User: A lone histidine sits among the arginines, lysines and hydrophobic residues of this largely helical site on Symbiodinium PP5. How does a 63-residue minibinder fit against it?

Target sequence: MAEAERVRQQGNMAVKAGHWREAIEFYTQALGLVGMHTGCREHALILGNRCHCYMRLGRHGDARADAERAVEVDPTYTKGLYRLALCQKELSDLAGAWESATRAAALEPTNPEISVLQATIARLEG

Starting binder: MSESELLREAMRQLRARILRYARRTGTPVELPPPDDDSPATVREWADYAEELWDAEEFEEEDQ

Computed backbone of the complex, before any changes:
């Protein structure tokens, strides 16, 4: 667990440097180190961060898979729901995107990032 | 409150946070007008919101 957290932080440093592929490698390594401890917030955070990197590379399907798993691991992970909505929007699953963004808004009702995302989704639907 | 009013309020809140972040980090930014709710401008704000939230999250190293 402590080793997985340290490797995740290496991925975070790669993200800060804009090195998306390297960050993905670190996060993938960290996921392996989590192993069977799949019910912890650390697992959800690693998946959410890898999702972010896949999005930056335009790999939206891979990003969605990670965001879906992150939300499954921790259904109260607001940022995970937000990222899932982003992935669904990019994949033209607007109904799914709306549902995910609405779940995130229920957790953080005054979050302006979620509000703008919801407006974006609503305008694509209408 | 109308959808447009809610959206403009969200964009004003984001503008304040983005400018505060930019001042703290020395990062130059050019932001779209918060009173323009066209689809292209709203998408641009959504992109900035995603970047801001990610940047703040990665800077909070204790989390």
């Amino acid at each position: 667990m402590a080793e997985a957290e340290r490797v995740r932080q290496q991925g975070n440093m790669a993200v800060k440097a804009g090195h998306w592929r390297e960050a993905i490698e670190f996060y993938t390594q960290a996921l392996g180190l989590v192993g069977m401890h799949t019910g912890c917030r650390e697992h959800a955070l690693i998946l959410g961060n890898r999702c972010h990197c896949y999005m930056r590379l335009g790999r939206h399907g891979d990003a969605r898979a990670d965001a879906e798993r992150a939300v499954e691991v921790d259904p109260t992970y607001t940022k995970g729901l937000y990222r899932l909505a982003l992935c669904q929007k990019e994949l033209s699953d607007l109904a799914g995107a709306w549902e995910s963004a609405t779940r995130a808004a229920a957790l953080e009702p005054t979050n302006p990032e979620i509000s703008v995302l919801q407006a974006t989704i609503a305008r694509l639907e209408g | 409150m109308s959808e447009s009013e809610l959206l403009r309020e969200a964009m004003r809140q984001l503008r304040a946070r983005i400018l505060r972040y930019a001042r703290r980090t020395g990062t130059p930014v050019e932001l779209p007008p918060p009173d323009d709710d066209s689809p292209a401008t709203v998408r641009e704000w959504a992109d900035y919101a995603e970047e801001l939230w990610d940047a703040e999250e990665f800077e909070e190293e204790d989390q």

Reply: That histidine is the target's H52, and the binder's second helix runs past it. The first helix lies over the target's P112 and V116. All structures and effects on binding here are computed, with nothing measured. Mutations are always in the binder, and each candidate is compared with the working design, the best one so far.

User: Binder L7 in helix 1 rests on target V116 and A119, while W45 in helix 2 grazes V116. What does L7R+W45F do?

Reply: The calculation disfavors it and finds no reliable pose. Arginine may suit that nonpolar patch poorly, though the smaller ring at 45 could also be responsible.

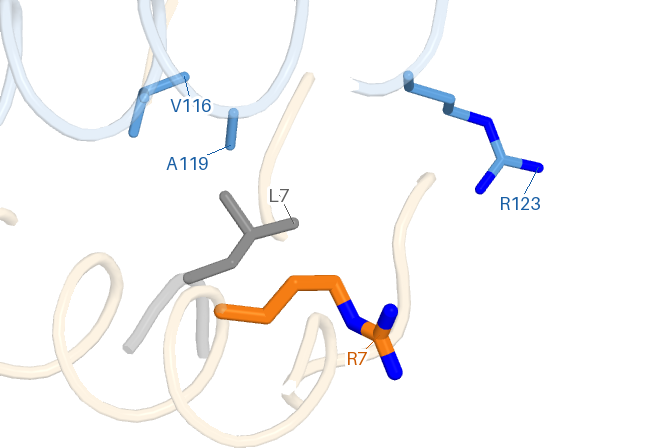
L7R near target V116, A119 and R123, with the old side chain gray, the new one orange and target residues blue. Throughout, dashed lines are the polar contacts of just the one model drawn; the text goes by what most predictions agree on, which may be fewer bonds.

User: R43 in helix 2 only brushes target T120 and L124. What about R43A?

Reply: Predicted affinity is essentially unchanged, so the starting design stays. Alanine still brushes T120, and binder V42 loses contact with target R123. The arginine seems to contribute little.

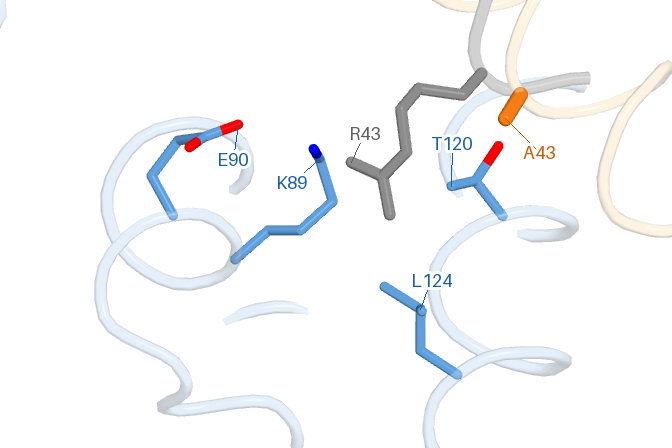
R43A with target K89, E90, T120 and L124.

User: E3 in helix 1 has no steady partner, and the binder's L52 in helix 2 grazes target E113. And E3L+L52F?

Reply: The calculation is indifferent, and neither mutation is kept. L3 finds no partner and F52 still only grazes E113, so the added hydrophobic surface probably goes unused. A few contacts elsewhere lapse without evident cost.

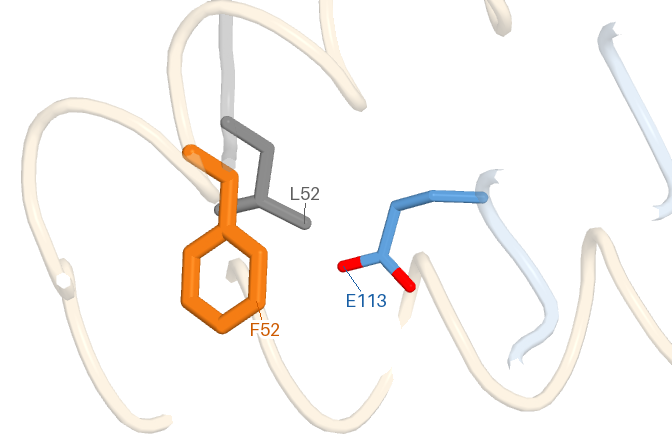
L52F beside target E113.

User: In helix 2, E57 forms salt bridges with target K79 and R83, and F58 lies against target N12, V15, N49 and H52. How does E57T+F58Y fare?

Reply: It is predicted to bind more tightly and becomes the working design. T57 hydrogen-bonds to K79, while Y58 keeps the ring's packing and adds a hydrogen bond to H52. Binder W53 and E61 also gain hydrogen bonds, to target K79 and N49. Tyrosine plausibly suits this partly polar surface, but the two mutations cannot be credited separately.

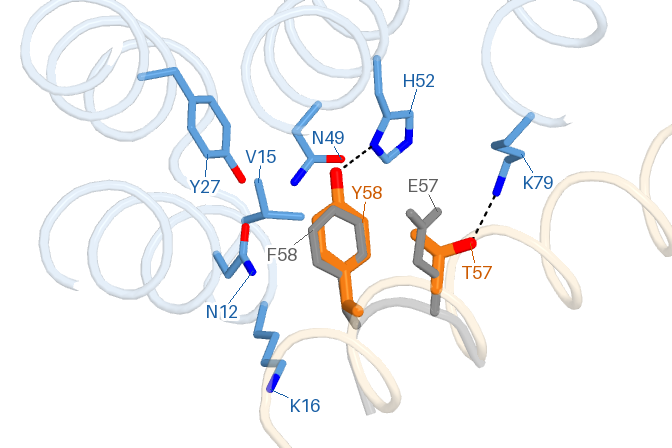
E57T+F58Y among target N12, V15, N49, H52 and K79.

User: E61, in the binder's tail, makes a salt bridge with target R8 and hydrogen bonds to N12 and N49. L52 still grazes target E113. What happens with L52I+E61W?

Reply: Predicted affinity falls, and the placement becomes uncertain. Tryptophan cannot reproduce glutamate's charge pairing, and a beta-branched isoleucine may sit less well in the helix. Either could matter.

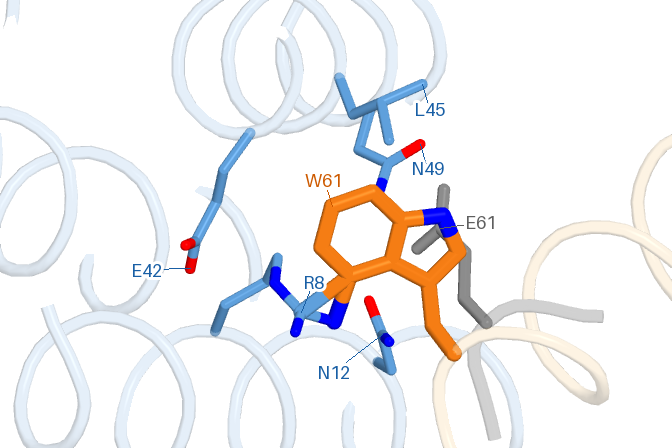
E61W near target R8, N12, L45 and N49.

User: P39, early in helix 2, makes glancing contact with target R123. Does P39A matter?

Reply: It makes no real difference to predicted binding and is not carried forward. Alanine touches R123 just as lightly, although binder V42 regains contact with target A119. The proline ring appears dispensable.

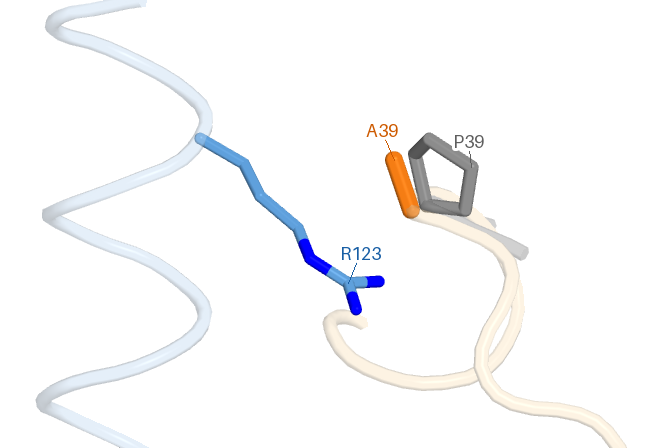
P39A beside target R123.

User: A46 in helix 2 lightly touches target Y82, V116 and T120, and E61 still has its polar partners. What about A46I+E61M?

Reply: This pair is predicted to impair binding, with no dependable pose. Isoleucine may crowd a space suited to alanine, and methionine gives up the charge that pairs with target R8. Their effects are not separated.

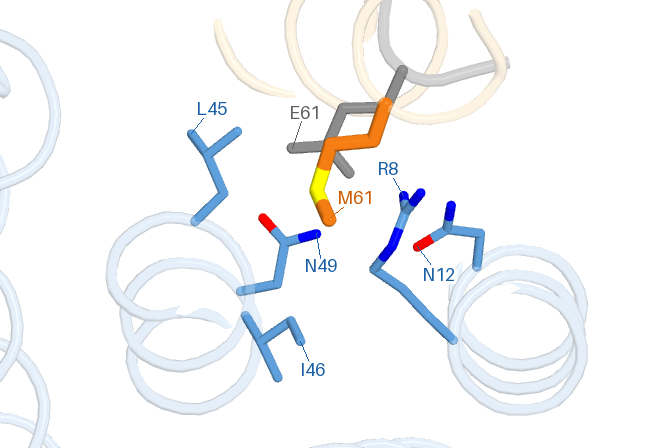
E61M near target R8, N12, L45 and N49.

User: D54 in helix 2 hydrogen-bonds to target H52 and forms salt bridges with K79 and R83. L7 remains on target V116 and A119. And L7F+D54Y?

Reply: The candidate is disfavored by the calculation, which cannot place it with confidence. Losing an acid between two positive side chains is a likely cost, though phenylalanine could also be too bulky at 7.

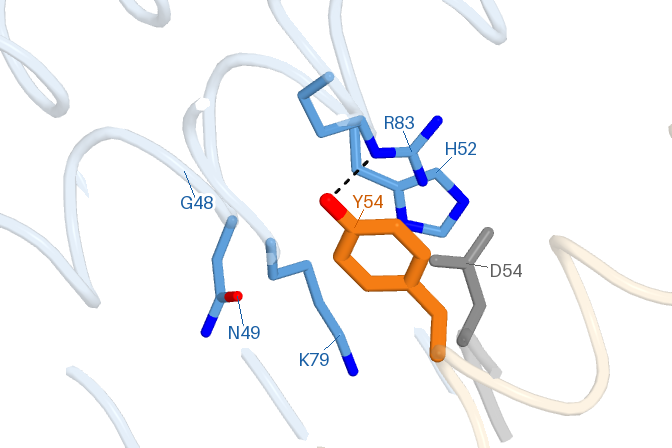
D54Y among target N49, H52, K79 and R83.

User: A10 in helix 1 sits against target P112. Y21 in that helix and P34 in the loop have no lasting target contacts. What comes of A10H+Y21F+P34T?

Reply: Predicted affinity rises, and all three enter the working design. H10 keeps the P112 contact and reaches target S115 with a hydrogen bond, while binder A46 settles against target V116. F21 and T34 remain without partners. Histidine's longer, polar side chain is the most visible explanation, but indirect help from the other two is possible.

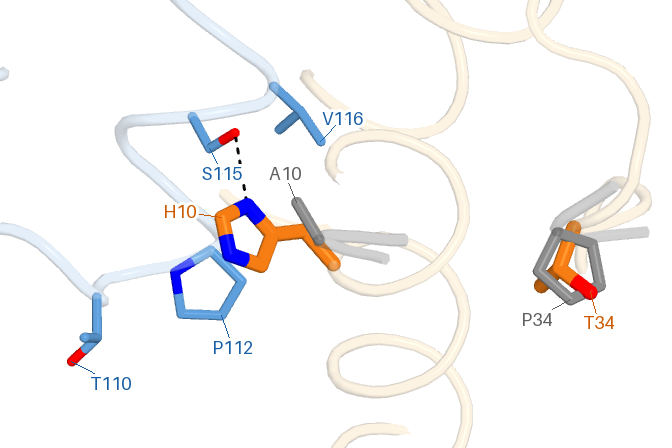
A10H and P34T, shown with target T110, P112, S115 and V116.

User: D37, in the loop between the helices, holds target R123 through a salt bridge and a backbone hydrogen bond. What does D37Y do?

Reply: It is predicted to destabilize the complex severely, and no trustworthy pose emerges. This mutation comes alone, so the effect belongs to position 37. The aspartate probably anchors the loop to R123 in a way that a bulky, neutral ring cannot.

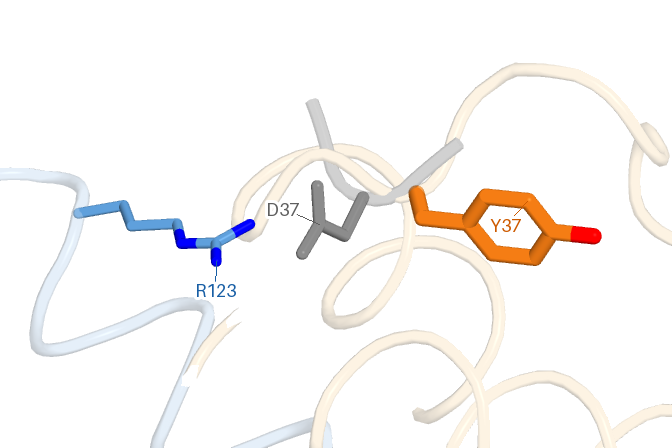
D37Y, overlaid on the earlier design's pose, beside target R123.

User: R43 is still just brushing target T120. How about R43Q?

Reply: The calculation favors it, so Q43 joins the working design. Glutamine hydrogen-bonds to T120. Helix 1 contacts also rearrange, with binder Q13 and R17 gaining target P112 and L7 losing its packing. Since alanine was neutral in an earlier background, the gain probably comes from what the amide offers, more than from removing a positive charge.

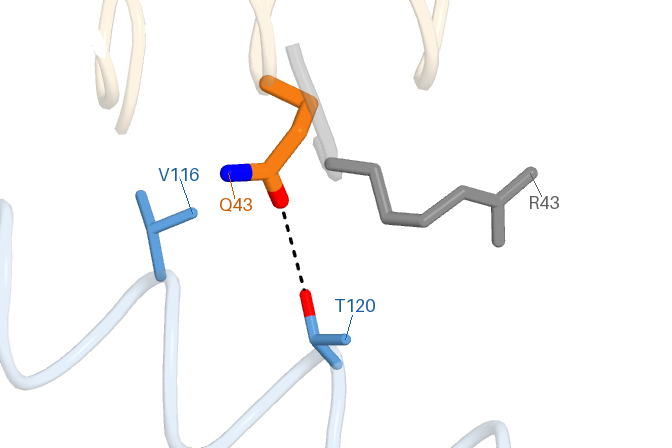
R43Q with target V116 and T120.

User: P39 now has no steady contact, while D54 still engages target H52, K79 and R83. What is the result of P39I+D54E?

Reply: Together they are predicted to stabilize the complex, and both are kept. I39 packs against target T120 and R123. E54 retains both salt bridges and still lies against H52, though without the hydrogen bond. Binder L7 also returns to its patch. The new nonpolar contact at 39 may help, as may the longer acid.

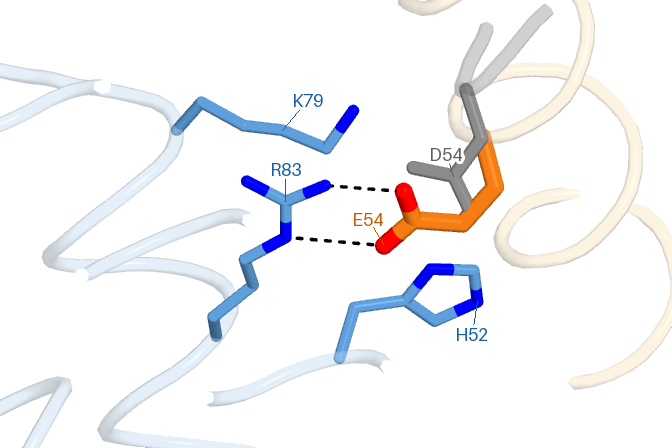
D54E among target H52, K79 and R83.

User: Q13 in helix 1 rests on target P112, and E54 has the contacts just described. What about Q13E+E54D?

Reply: This candidate is predicted to bind more weakly. E13 hardly reaches P112, while D54 recovers the H52 hydrogen bond and keeps both salt bridges. That extra bond is evidently not enough. A new negative charge near target E113 might be unwelcome, or glutamate might simply fit better at 54.

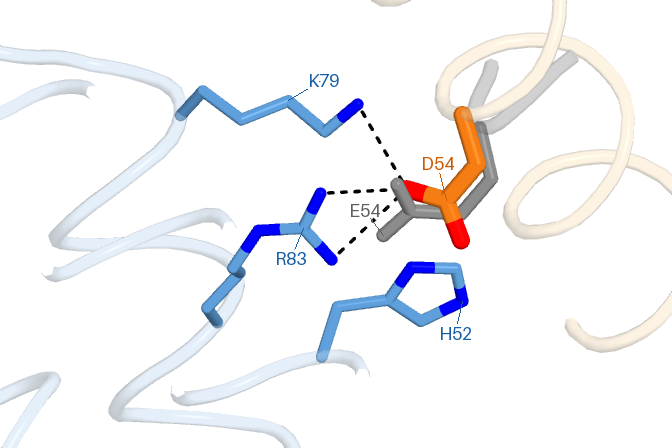
E54D with target H52, K79 and R83.

User: In helix 1, R17 forms a salt bridge with target E113, and L7 covers target V116 and A119. And L7E+R17H?

Reply: Predicted affinity falls sharply. E7 has no stable partner, and H17 lies on target P112 without the salt bridge. Binder H10 and L14 lose contacts too, which a new salt bridge from binder E59 to target K16 does not offset. Giving up both a hydrophobic contact and a charge pair probably loosens helix 1.

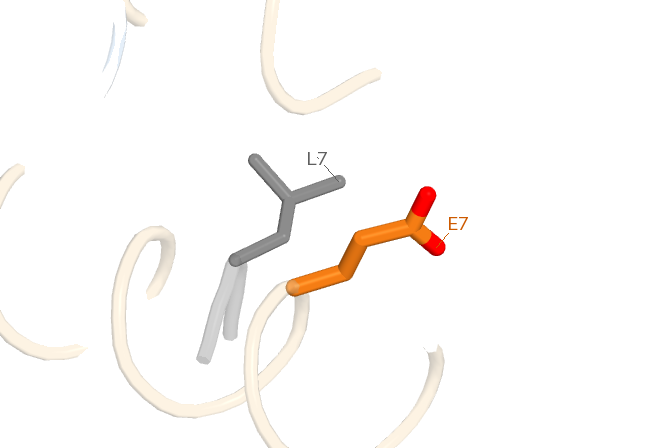
L7E, with the old binder overlaid on the new pose and no target residue close enough to draw.

User: In helix 2, A40 and Y48 make no steady contact, and E50 leans on target L86. How does A40P+Y48V+E50A do?

Reply: It is predicted to impair binding. A50 still touches L86, and P40 and V48 have no partners, but binder I39, A46 and W53 each lose a contact. The mutated residues' own contacts do not explain the result. Proline and valine might disturb the helix or its packing within the binder.

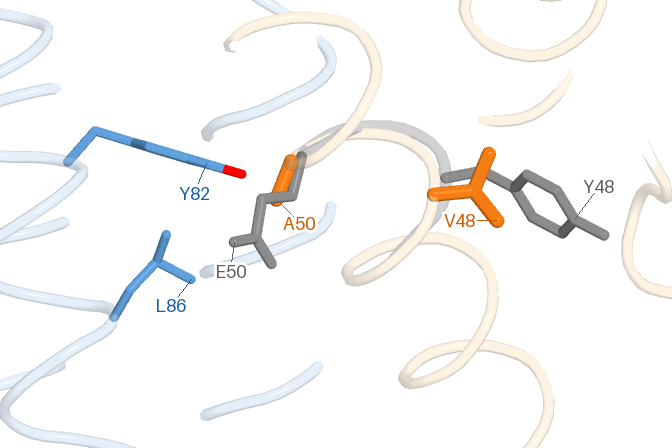
E50A and Y48V, shown with target Y82 and L86.

User: Neither D47 in helix 2 nor E60 in the tail has a regular partner on the target. What does D47E+E60R do?

Reply: The pair is predicted to improve binding, and the working design takes both. Neither new residue makes steady contact. Instead the tail rearranges: the backbone of binder Q63 hydrogen-bonds to target R8, while E61 loses its bonds to target R8, N12 and N49. These contacts offer no clear explanation, though glutamate generally suits helices better than aspartate.

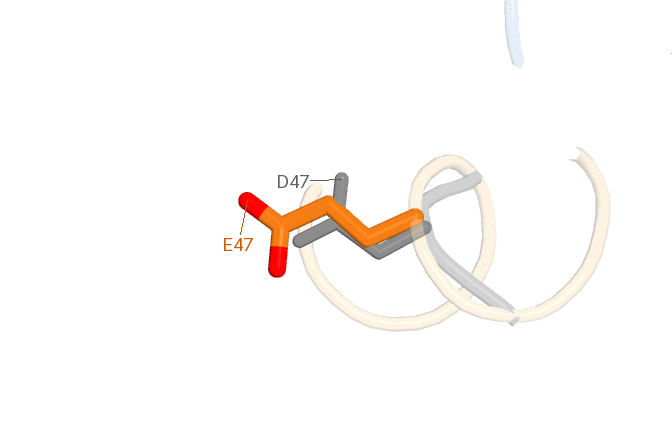
D47E, with no target residue near enough to draw.

User: I39 now packs against target R123 and L124. What happens with I39F?

Reply: The calculation disfavors it. The ring lies on target A119, T120 and R123, and the binder shifts. Binder E3 gains a salt bridge to R123, but L7 leaves target V116 and A119, and H10 leaves P112. Proline, alanine and isoleucine are all accommodated here, so phenylalanine may be large enough to displace helix 1.

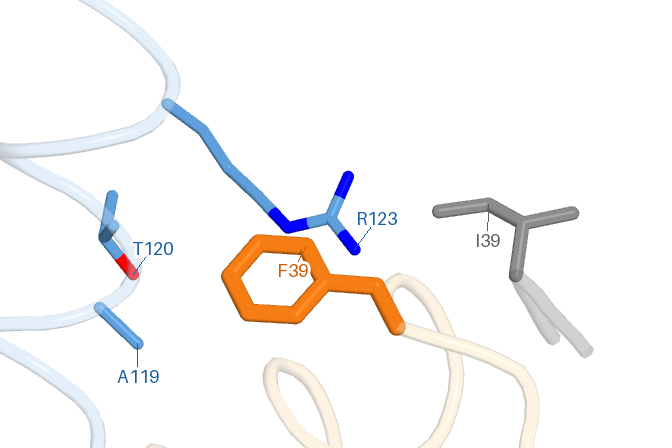
I39F near target A119, T120 and R123, with the old binder overlaid on the new pose.

User: L14 in helix 1 packs against target P112, E113 and V116, and E61 now makes a backbone hydrogen bond to target Q9. What about L14V+E61K?

Reply: Predicted binding is far weaker, and the pose is unresolved. Valine may be too short to fill leucine's place, and lysine brings positive charge near target R8. Either or both could be responsible.

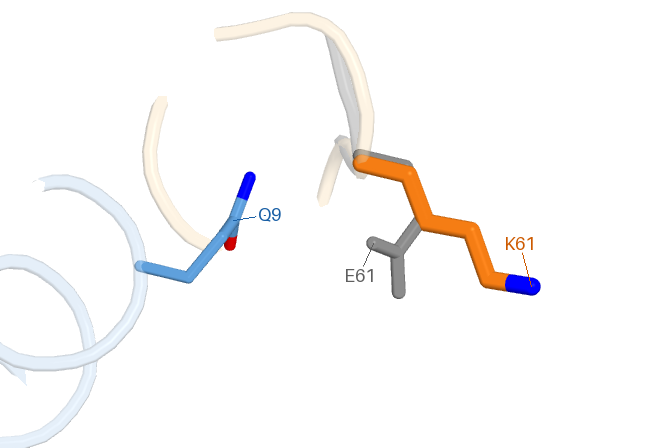
E61K beside target Q9.

User: L7 sits on target V116 and A119, Q13 touches target P112, and T57 hydrogen-bonds to target K79. And L7F+Q13E+T57I?

Reply: It is strongly disfavored by the calculation, with no credible placement. Isoleucine lacks threonine's hydroxyl, and L7F and Q13E have each appeared in another disfavored combination. None of the three is tested alone, so the cause stays open.

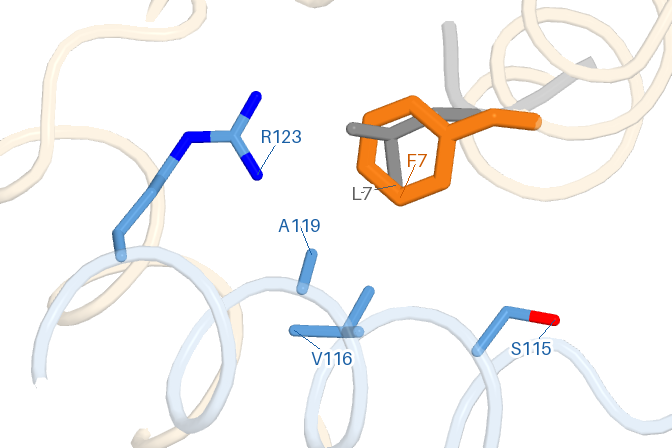
L7F near target S115, V116, A119 and R123.

User: Which design comes out best overall?

Reply: The working design reached with D47E+E60R, which also carries A10H, Y21F, P34T, P39I, R43Q, D54E, E57T and F58Y. It is predicted to bind far more tightly than the starting design, with a confidently modelled interface.

Final binder: MSESELLREHMRQLRARILRFARRTGTPVELPPTDDDSIATVQEWAEYAEELWEAETYEREDQ

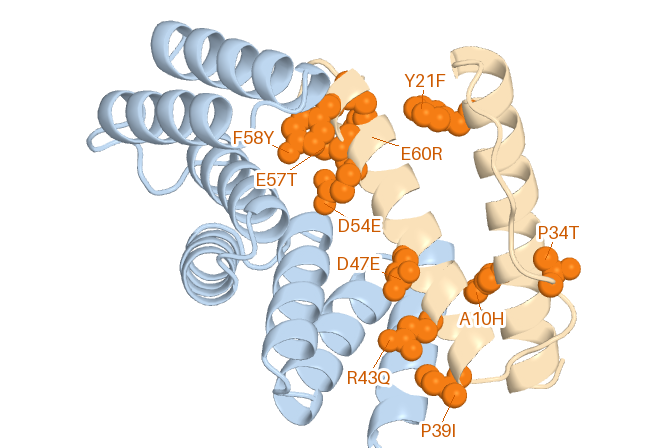
The final complex, with the target pale blue, the binder pale orange and side chains that differ from the start as orange spheres.

User: So what does this target want from a binder?

Reply: The predictions favor an acid at binder position 37 for target R123, and glutamine at 43 beside target T120. Single mutations support both. They also favor isoleucine over phenylalanine at 39.

The rest is inferred from combined mutations and modelled contacts. In helix 1, the favored design has leucines at 7 and 14 over the patch around target V116, histidine at 10 for target S115, glutamine at 13 on target P112, and arginine at 17 for target E113. In helix 2, W53, which is never varied, packs among target K79, Y82, E113 and I114. An acid at 54 pairs with target K79 and R83, threonine at 57 offers K79 a hydroxyl, and tyrosine at 58 both packs and hydrogen-bonds at target H52.

The calculations argue most directly against bulky rings at binder 37 and 39. More tentatively, they discourage charge or extra bulk at 7, an acid at 13, a shorter side chain at 14, a larger one at 46, and removing the acids at 54 and 61.